# Mutating a nanobody against Immunity protein 51

A phenylalanine on a strand of Immunity protein 51, from Agromyces, lay among several side chains of the starting nanobody. Around it were other nonpolar residues, a histidine, and acidic groups on nearby strands and loops.

Target sequence, possibly one domain of the protein: MAVFDESANDSTSYPPCVLHDARGESGQVFLAFSETAYTTLGALGYPTDGHAMRSFVIAAREHAGLDGEPDNIVYEAEFDQCFLIIDDLAAADTTASVISRAFDDPSTLERIASAATEHSR

Starting nanobody: DVQLVESGGGLVNPGGSLRLSCAASGRISDTDAVGWFRQAPGKEREFVVAILLEYTFHDAVSLEGRFTISRDNAKNTVYLQINSLRPEDTAVYYCASARPKRGLSVRSRELYDYWGQGTLVTVSS

In silico complex, binder last:
């Protein structure tokens, strides 16, 4: 059961991101977001649904000079959350790092949220 | 290999409820996608709802809270609760599972490798 210990759930390395490491099974890493991610953006006036979070993540990657929608990331947006399925650890770490650093810098966070607002749902 | 067996279908009156079960042979991992699809007579098989880890995914347009998916890992079973049934919900309901794949959404029929035989839900009109 230690192998099944989904303590591969990592909520501390890249807050507010939550990483689920399934490489021992499907070969993928899953990236979700804590409630704090949504409420922090909401405090700036940014929508807090999953489609808005998808737009935010795309904009955050692009702000860092990355392709917002590369073929190794699948965005699964829902009414209340966004979930990413990522094919490799390096892409997962990079994406989580970019987002975590944005949340650490209020001016960067606001710039990215503003850029994401230009995206349709 | 995984084998999936749906049960719980039947004839119900409009406004009624049903709980469908999808029992799997072997263990379904939390990291596998498990979805429910349905196919009405003469129509394409369409996505209803899926679960992956603790996250659920719905068809955004039509399923506003009437369809709830849940998982019991101990029993290796996934459930679909259907409430407020309408005649247009009449269809064969299929359980499906897959590991996620590059470029394919959990909403995409093409993701799913394993399918059950289906269970018929008929809502009287």
């Amino acid at each position: 059961m230690a192998v099944f210990d989904e303590s591969a759930n990592d909520s501390t390395s890249y807050p507010p991101c939550v990483l689920h490491d399934a490489r021992g099974e499907s070969g993928q890493v899953f990236l979700a977001f804590s409630e704090t991610a949504y409420t922090t953006l909401g405090a700036l006036g940014y929508p807090t649904d999953g489609h808005a979070m998808r737009s935010f993540v795309i904009a955050a990657r692009e702000h860092a000079g990355l392709d917002g929608e590369p073929d190794n990331i699948v965005y699964e947006a829902e009414f209340d959350q966004c979930f990413l399925i990522i094919d490799d650890l390096a892409a997962a770490d990079t994406t989580a790092s970019v987002i975590s650093r944005a949340f650490d810098d209020p001016s960067t966070l606001e710039r990215i949220a503003s850029a994401a607002t230009e995206h349709s749902r | 290999d995984v084998q999936l067996v749906e049960s719980g279908g039947g004839l119900v009156n409009p406004g009624g409820s049903l709980r469908l079960s999808c029992a799997a042979s072997g263990r379904i991992s939390d990291t596998d996608a498990v979805g429910w699809f349905r196919q009405a007579p003469g129509k394409e098989r369409e996505f209803v709802v899926a679960i992956l880890l603790e996250y659920t995914f719905h068809d955004a347009v039509s399923l506003e809270g009437r369809f709830t998916i849940s998982r019991d890992n101990a029993k290796n079973t996934v459930y679909l609760q259907i409430n407020s049934l309408r005649p247009e919900d009449t269809a064969v309901y299929y359980c499906a599972s897959a590991r996620p794949k590059r470029g394919l959404s959990v909403r995409s029929r093409e993701l799913y490798d394993y399918w059950g035989q289906g269970t018929l839900v008929t809502v009287s009109s």

Residues are numbered sequentially along each chain, not by an antibody scheme. All structures and changes in binding came from computation, and none was checked by experiment. Each design was made from, and compared with, the template, meaning the best sequence up to that point. Mutations always refer to the nanobody.

## 1. E54->K/K101->R

E54 in CDR2 had no steady contact with the target, and K101 in CDR3 only grazed target Q28 and V74. The design was predicted to bind far worse and was dropped. It could not be placed reliably on the target. The sparse original contacts did not explain this, and neither mutation could be singled out.

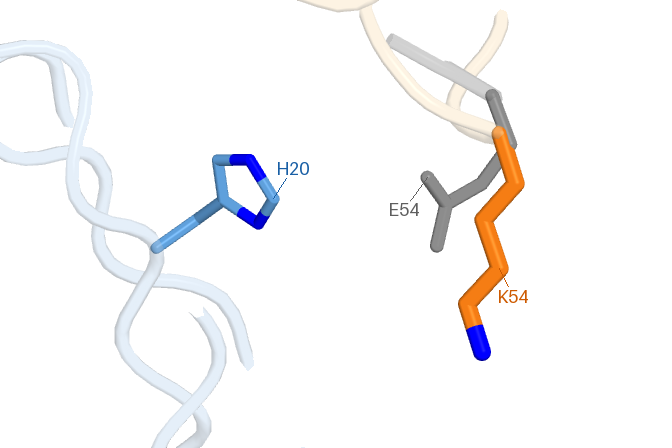
E54->K is shown near target H20, with the old side chain in gray, the new one in orange and target residues in blue. In every panel, a dashed line is a polar contact in that particular model; only those that persist from model to model count as bonds in the text.

## 2. G103->A/S105->I

In CDR3, G103 lay just within reach of target D71 and V74, while S105 hydrogen-bonded to E76. This pair scored far below the template, with no dependable binding position. Isoleucine has no hydroxyl to offer a carboxylate, a plausible cause, although the alanine was not tested separately.

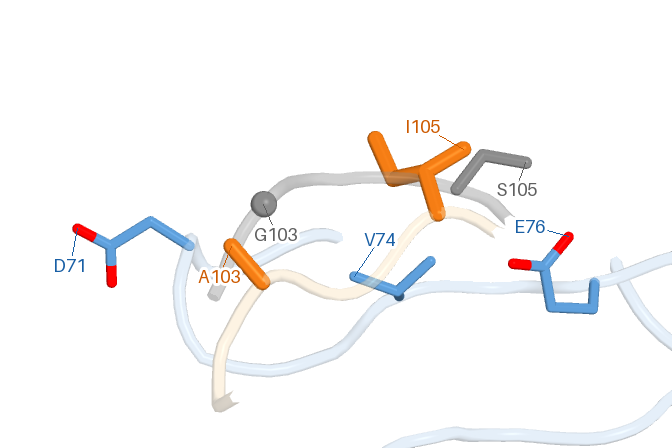
G103->A/S105->I is laid onto the earlier design's pose, beside target D71, V74 and E76.

## 3. L53->H

L53 in CDR2 rested against the rings of target H20, F30 and F83. Histidine made a much poorer predicted binder, so leucine stayed. The model of the complex became uncertain. A rigid, polar imidazole probably suited this aromatic patch less well than a flexible hydrocarbon side chain.

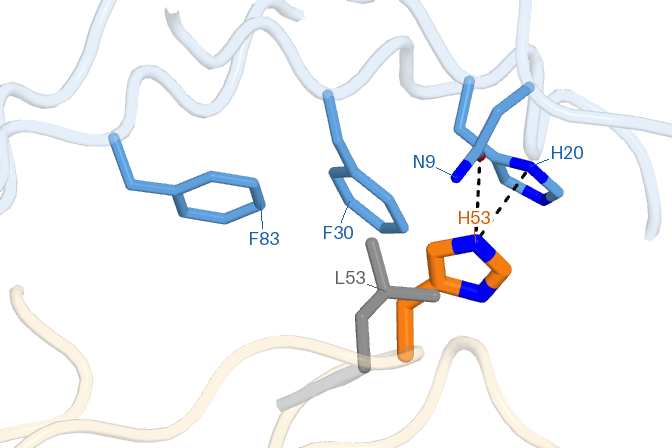
L53->H is shown with target H20, F30 and F83.

## 4. L104->A/S105->N

L104 brushed target V74 and E76, and S105 supplied its hydrogen bond to E76. The design underperformed badly in silico and yielded no trustworthy complex. Asparagine can donate hydrogen bonds, but its size and geometry may not have reproduced that of serine. Shortening L104 could also have unsettled the loop.

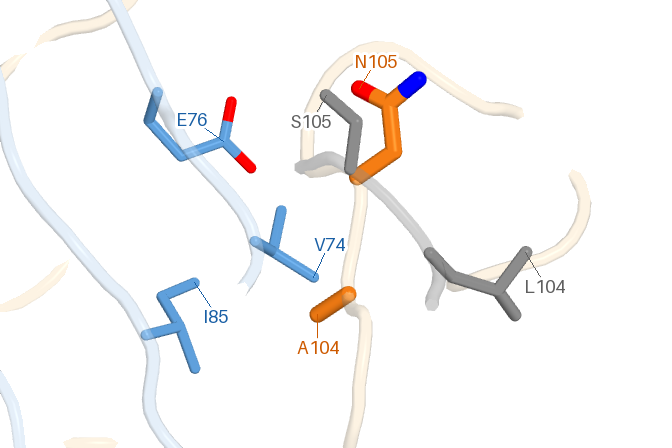
L104->A/S105->N is overlaid on the earlier design's pose, with target V74, E76 and I85.

## 5. S29->P/R102->H

S29 in CDR1 hydrogen-bonded to target E25. R102 in CDR3 formed salt bridges with D71 and D87 and leaned on N72 and D87. Predicted binding was about the same, and the template was retained.

P29 hardly reached E25, while H102 lay against D87 and hydrogen-bonded to it. The lost interactions may have been worth little, as is common for polar contacts that compete with water, or the two mutations may have offset each other.

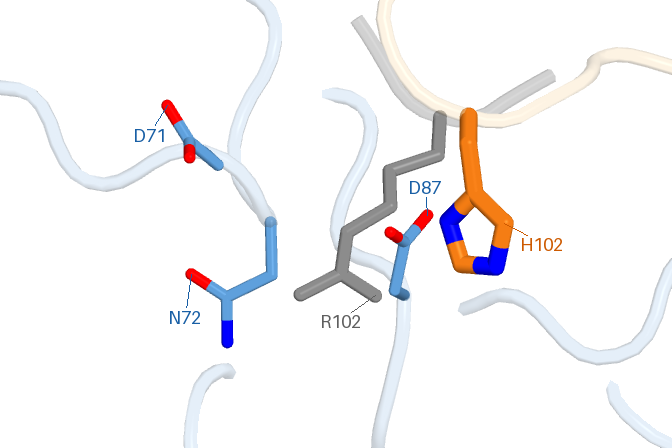
R102->H is shown with target D71, N72 and D87.

## 6. S29->A/L52->I

S29 still had its hydrogen bond to target E25, and L52 in CDR2 sat against F30, F83 and I85. The design was predicted to bind better and became the template.

A29 made simple contact with E25, and I52 kept both phenylalanines but left I85. Elsewhere, nanobody R27 gained a salt bridge to E25 and Y55 met target H20, while L53 lost contact with F83. The gain may have come from this resettling of the loops and could not be assigned to either mutation alone.

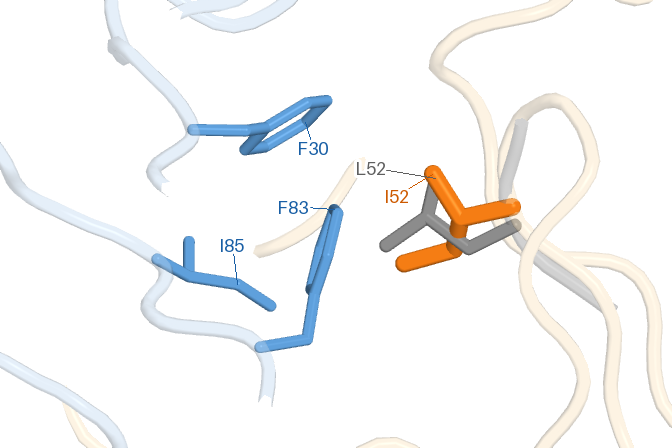
L52->I is shown with target F30, F83 and I85.

## 7. D59->Y

D59 in CDR2 made only glancing contact with target E78. Tyrosine scored far below aspartate and was not kept. No reliable arrangement of the two proteins emerged. Removing a negative charge near a glutamate might have seemed helpful, and the contacts did not explain the loss.

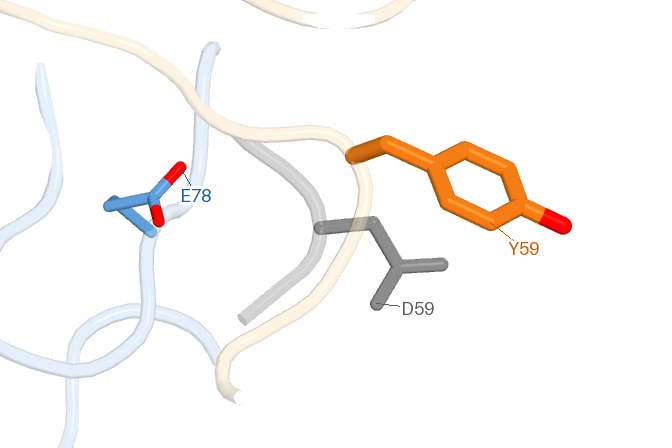
D59->Y is shown beside target E78.

## 8. R102->K/R107->K

In the template's CDR3, R102 formed salt bridges with target D71 and D87, and R107 formed one with E78. The double lysine design outperformed the template in silico and replaced it.

K107 preserved the bridge to E78. K102 still lay against D87 but made neither of the arginine's salt bridges. Together with design 5, this suggested that those bridges were dispensable. The contacts gave no clear reason for the improvement, or for crediting one lysine over the other.

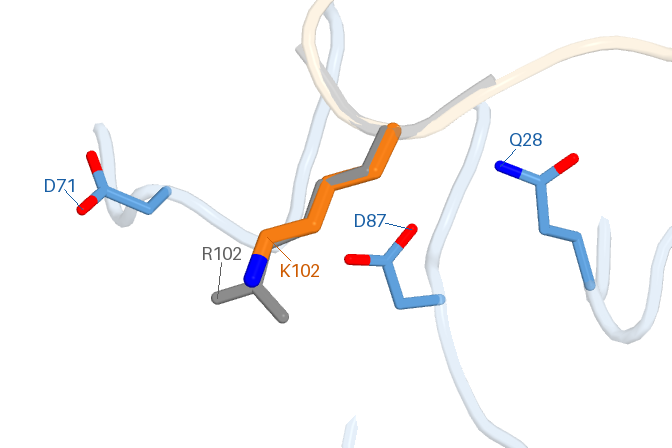
R102->K is shown with target Q28, D71 and D87.

## 9. G103->L

G103, which had no side chain, only skimmed target V74. With leucine there, the nanobody was a far better predicted binder, and this design became the template.

L103 nestled against target N72, V74, I85 and D87. Nanobody P100 gained contact with A22 and a backbone hydrogen bond to S26, and K102 gained a backbone hydrogen bond to Q28. Meanwhile, A29 and R99 lost their contacts with target E25.

This single mutation isolated the effect. Leucine probably filled vacant space over the nonpolar V74 and I85, and replacing a flexible glycine may also have steadied CDR3 in a shape that fitted the target.

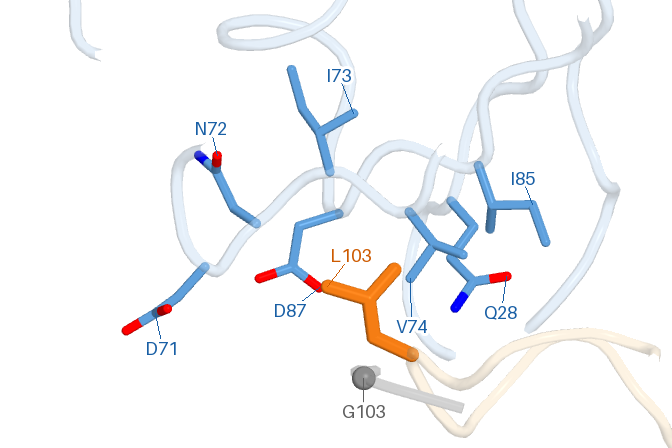
G103->L is shown with target residues including N72, V74, I85 and D87.

## 10. I52->V

I52 lay against target F30 and F83. The valine design was predicted to bind worse, so isoleucine remained. V52 still reached both rings, but nanobody V106 lost its packing against E76. With one carbon fewer, valine may have filled the space less snugly, even though its contact partners were unchanged.

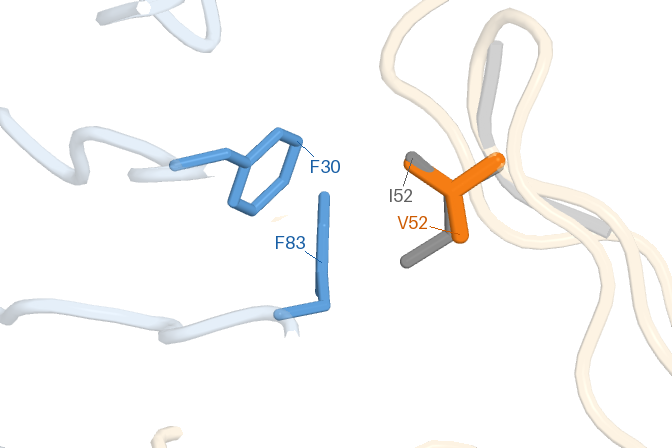
I52->V is shown with target F30 and F83.

## 11. L103->I

L103 contacted target N72, V74, I85 and D87. Isoleucine scored about level with leucine, which was kept. I103 retained N72, V74 and D87 and traded I85 for Q28. The site seemed to reward a hydrophobic side chain of this size without depending on its exact branching.

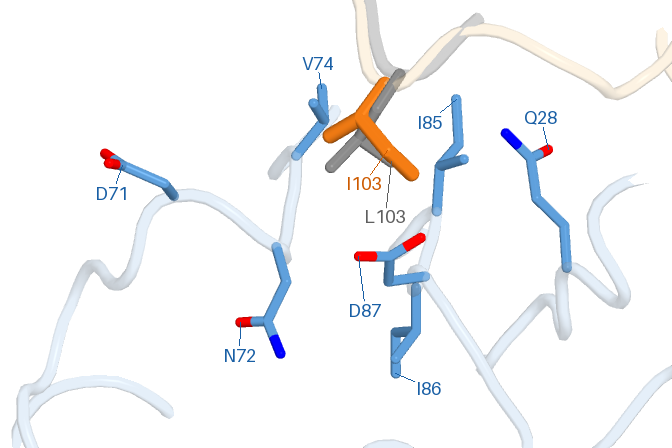
L103->I is shown with target residues including Q28, N72, V74, I85 and D87.

## 12. V106->K

V106 in CDR3 rested on target E76 and hydrogen-bonded to it through the backbone. Lysine underperformed by a wide margin in silico, and the binding position became uncertain. A nearby glutamate did not guarantee a useful salt bridge. The long, charged side chain may have been hard to accommodate so close to the nonpolar I85.

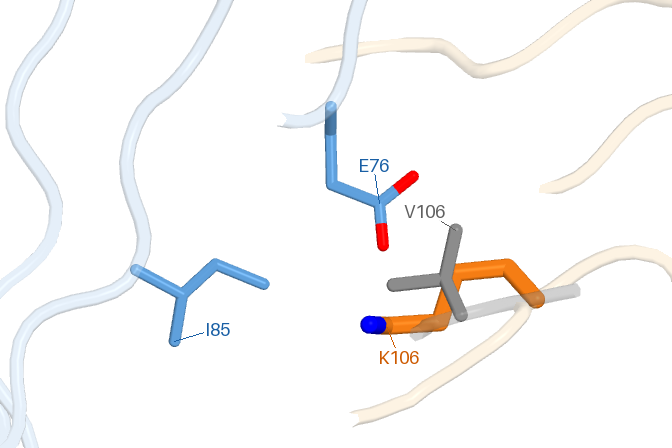
V106->K is shown with target E76 and I85.

## 13. L103->G/L104->R

L103 covered target N72, V74, I85 and D87, whereas L104 only lightly met V74, E76 and I85. The result was a far poorer predicted binder, and both leucines were retained.

G103 merely brushed V74, and R104 came close to E76 without forming a salt bridge. The contacts that P100 and K102 had gained in design 9 disappeared. Because that design had isolated position 103, losing its leucine was the likeliest cause, though the arginine may have contributed.

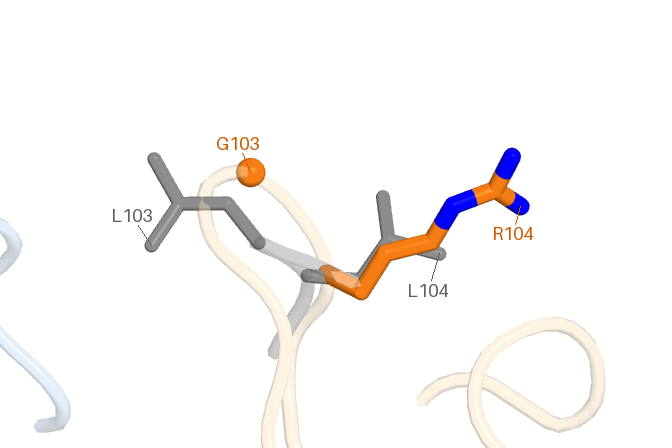
L103->G/L104->R is shown with the old binder laid onto the new pose, with no target residue near enough to be drawn.

## 14. Y55->W/P100->R

Y55 in CDR2 hydrogen-bonded to target H20 and lay against H20, A32, Q81 and F83. P100 in CDR3 touched A22 and made a backbone hydrogen bond to S26. The design scored far below the template.

W55 contacted F30, A32 and F83 but lost H20 and Q81, and R100 found no steady partner. Nanobody I52 also left F83 and T56 lost its backbone hydrogen bond to Q81, although L103 picked up I73. The larger ring may have displaced CDR2 while arginine loosened CDR3, but their effects could not be separated.

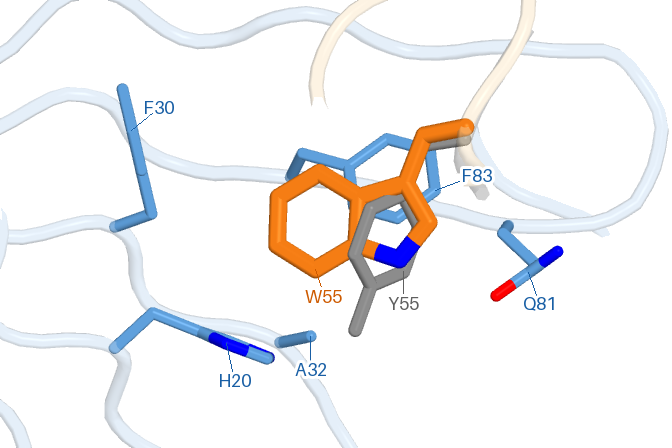
Y55->W is shown with target H20, F30, A32, Q81 and F83.

## 15. K102->P/V106->I

K102 made a backbone hydrogen bond to target Q28, and V106 held E76 through packing and a backbone hydrogen bond. This pair was predicted to bind far worse and was discarded.

I106 kept its hold on E76 and added F83 and I85, while nanobody L53 and R99 also gained contacts. However, P102 lost the bond to Q28, P100 lost A22 and S26, and L103 lost N72. Proline restricts the backbone and may have distorted the loop, though crowding by isoleucine was also possible.

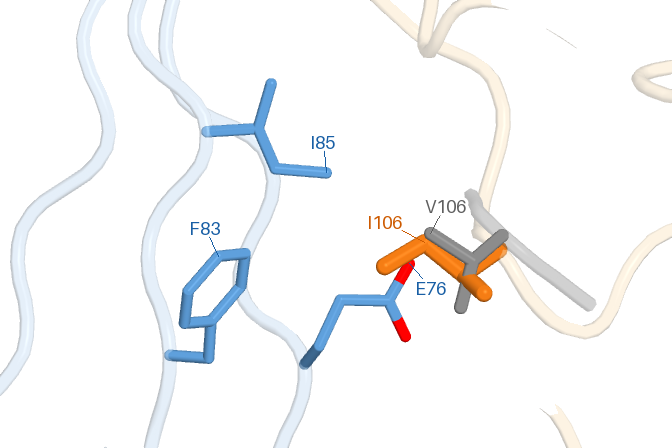
V106->I is shown with target E76, F83 and I85.

## 16. F57->Y

F57 in CDR2 lay against target E76, E78 and F83. Tyrosine made a much poorer predicted binder, and phenylalanine stayed. The complex could no longer be modelled with confidence. Since the only addition was a hydroxyl, the ring may have occupied a close-fitting site with no room for that group or no suitably placed partner.

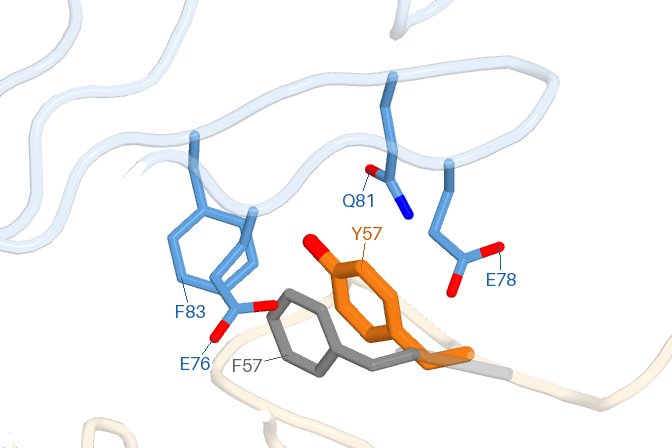
F57->Y is shown with target E76, E78, Q81 and F83.

## 17. T31->Y/P100->V

T31 in CDR1 contacted target A22 and F30 and hydrogen-bonded to the A22 backbone. P100 touched A22 and had its backbone bond to S26. In silico, the design greatly underperformed the template.

Y31 contacted H20, D21, A22 and F30, and its hydrogen bond moved to the backbone of A8. V100 kept the S26 bond and exchanged A22 for F30 and I85, while nanobody K102 lost its bond to Q28. The new contacts may have come at the cost of loop geometry, through the bulk of tyrosine, the loss of proline, or both.

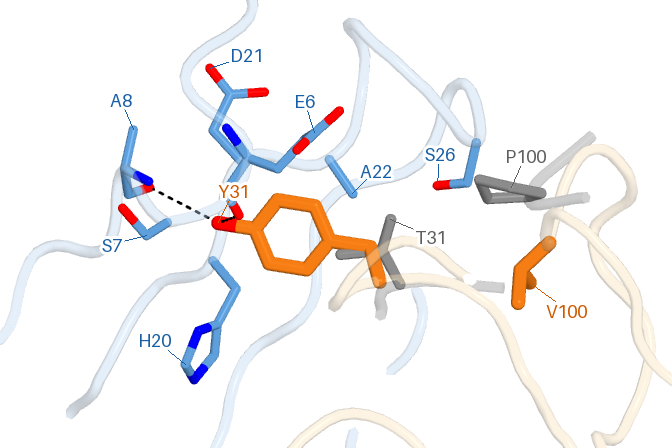
T31->Y/P100->V is shown with target residues including A8, H20, D21, A22 and S26.

## 18. Y55->N/S105->Q

Y55 spanned target H20, A32, Q81 and F83, with a hydrogen bond to H20, and S105 hydrogen-bonded to E76. The design scored far below the template and had no credible placement on the target. Asparagine could hardly have covered the same surface as the aromatic ring, and glutamine may have been too long to replace serine. Either could have caused the loss.

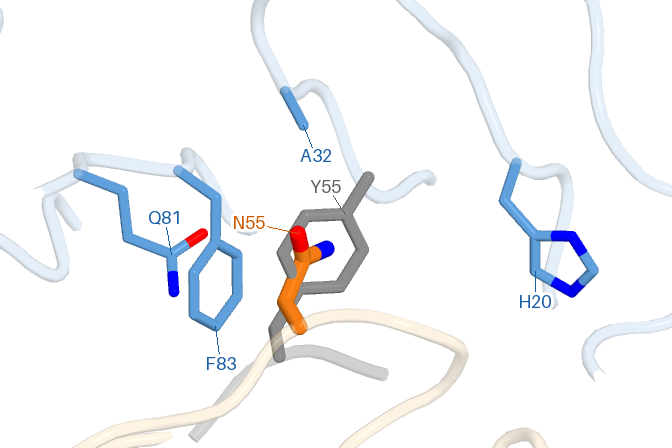
Y55->N is shown with target H20, A32, Q81 and F83.

## The final design and what the target favors

Design 9 was the best overall. It carried S29->A/L52->I/R102->K/G103->L/R107->K, had a confidently modelled interface, and was predicted to bind far better than the starting nanobody.

Final sequence: DVQLVESGGGLVNPGGSLRLSCAASGRIADTDAVGWFRQAPGKEREFVVAIILEYTFHDAVSLEGRFTISRDNAKNTVYLQINSLRPEDTAVYYCASARPKKLLSVKSRELYDYWGQGTLVTVSS

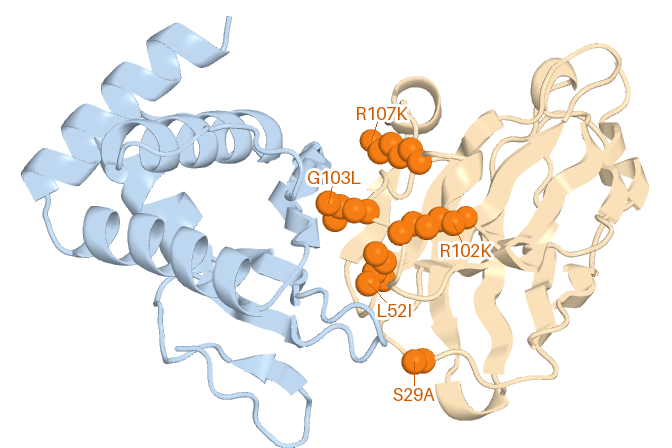
The whole final complex is shown with the target in pale blue, the binder in pale orange and the side chains that differ from the start as orange spheres.

The predictions favored close-fitting hydrophobic residues over the target's strands. The clearest gain came from filling nanobody position 103, beside target V74, with leucine, and isoleucine served about equally. Against the patch formed by target H20, F30 and F83, they favored isoleucine over valine at 52, leucine over histidine at 53, and phenylalanine over tyrosine at 57.

Nanobody T31, Y55, P100 and S105 also appeared worth keeping, although each was changed only alongside another mutation. They provided a small hydrogen-bonding side chain at target A22, an aromatic ring with a hydroxyl near H20, a rigid backbone near S26, and a short hydroxyl side chain at E76. Backbone hydrogen bonds from nanobody T56, H58, K102 and V106 completed the fit, along with the salt bridge from K107 to target E78.

The predictions did not require salt bridges to target D71 and D87, and adding positive charge was no dependable route to improvement. They argued against lysine at 106, tyrosine at 59, an empty position 103, and mutations that gained contacts while disrupting the backbone hydrogen bonds of CDR3.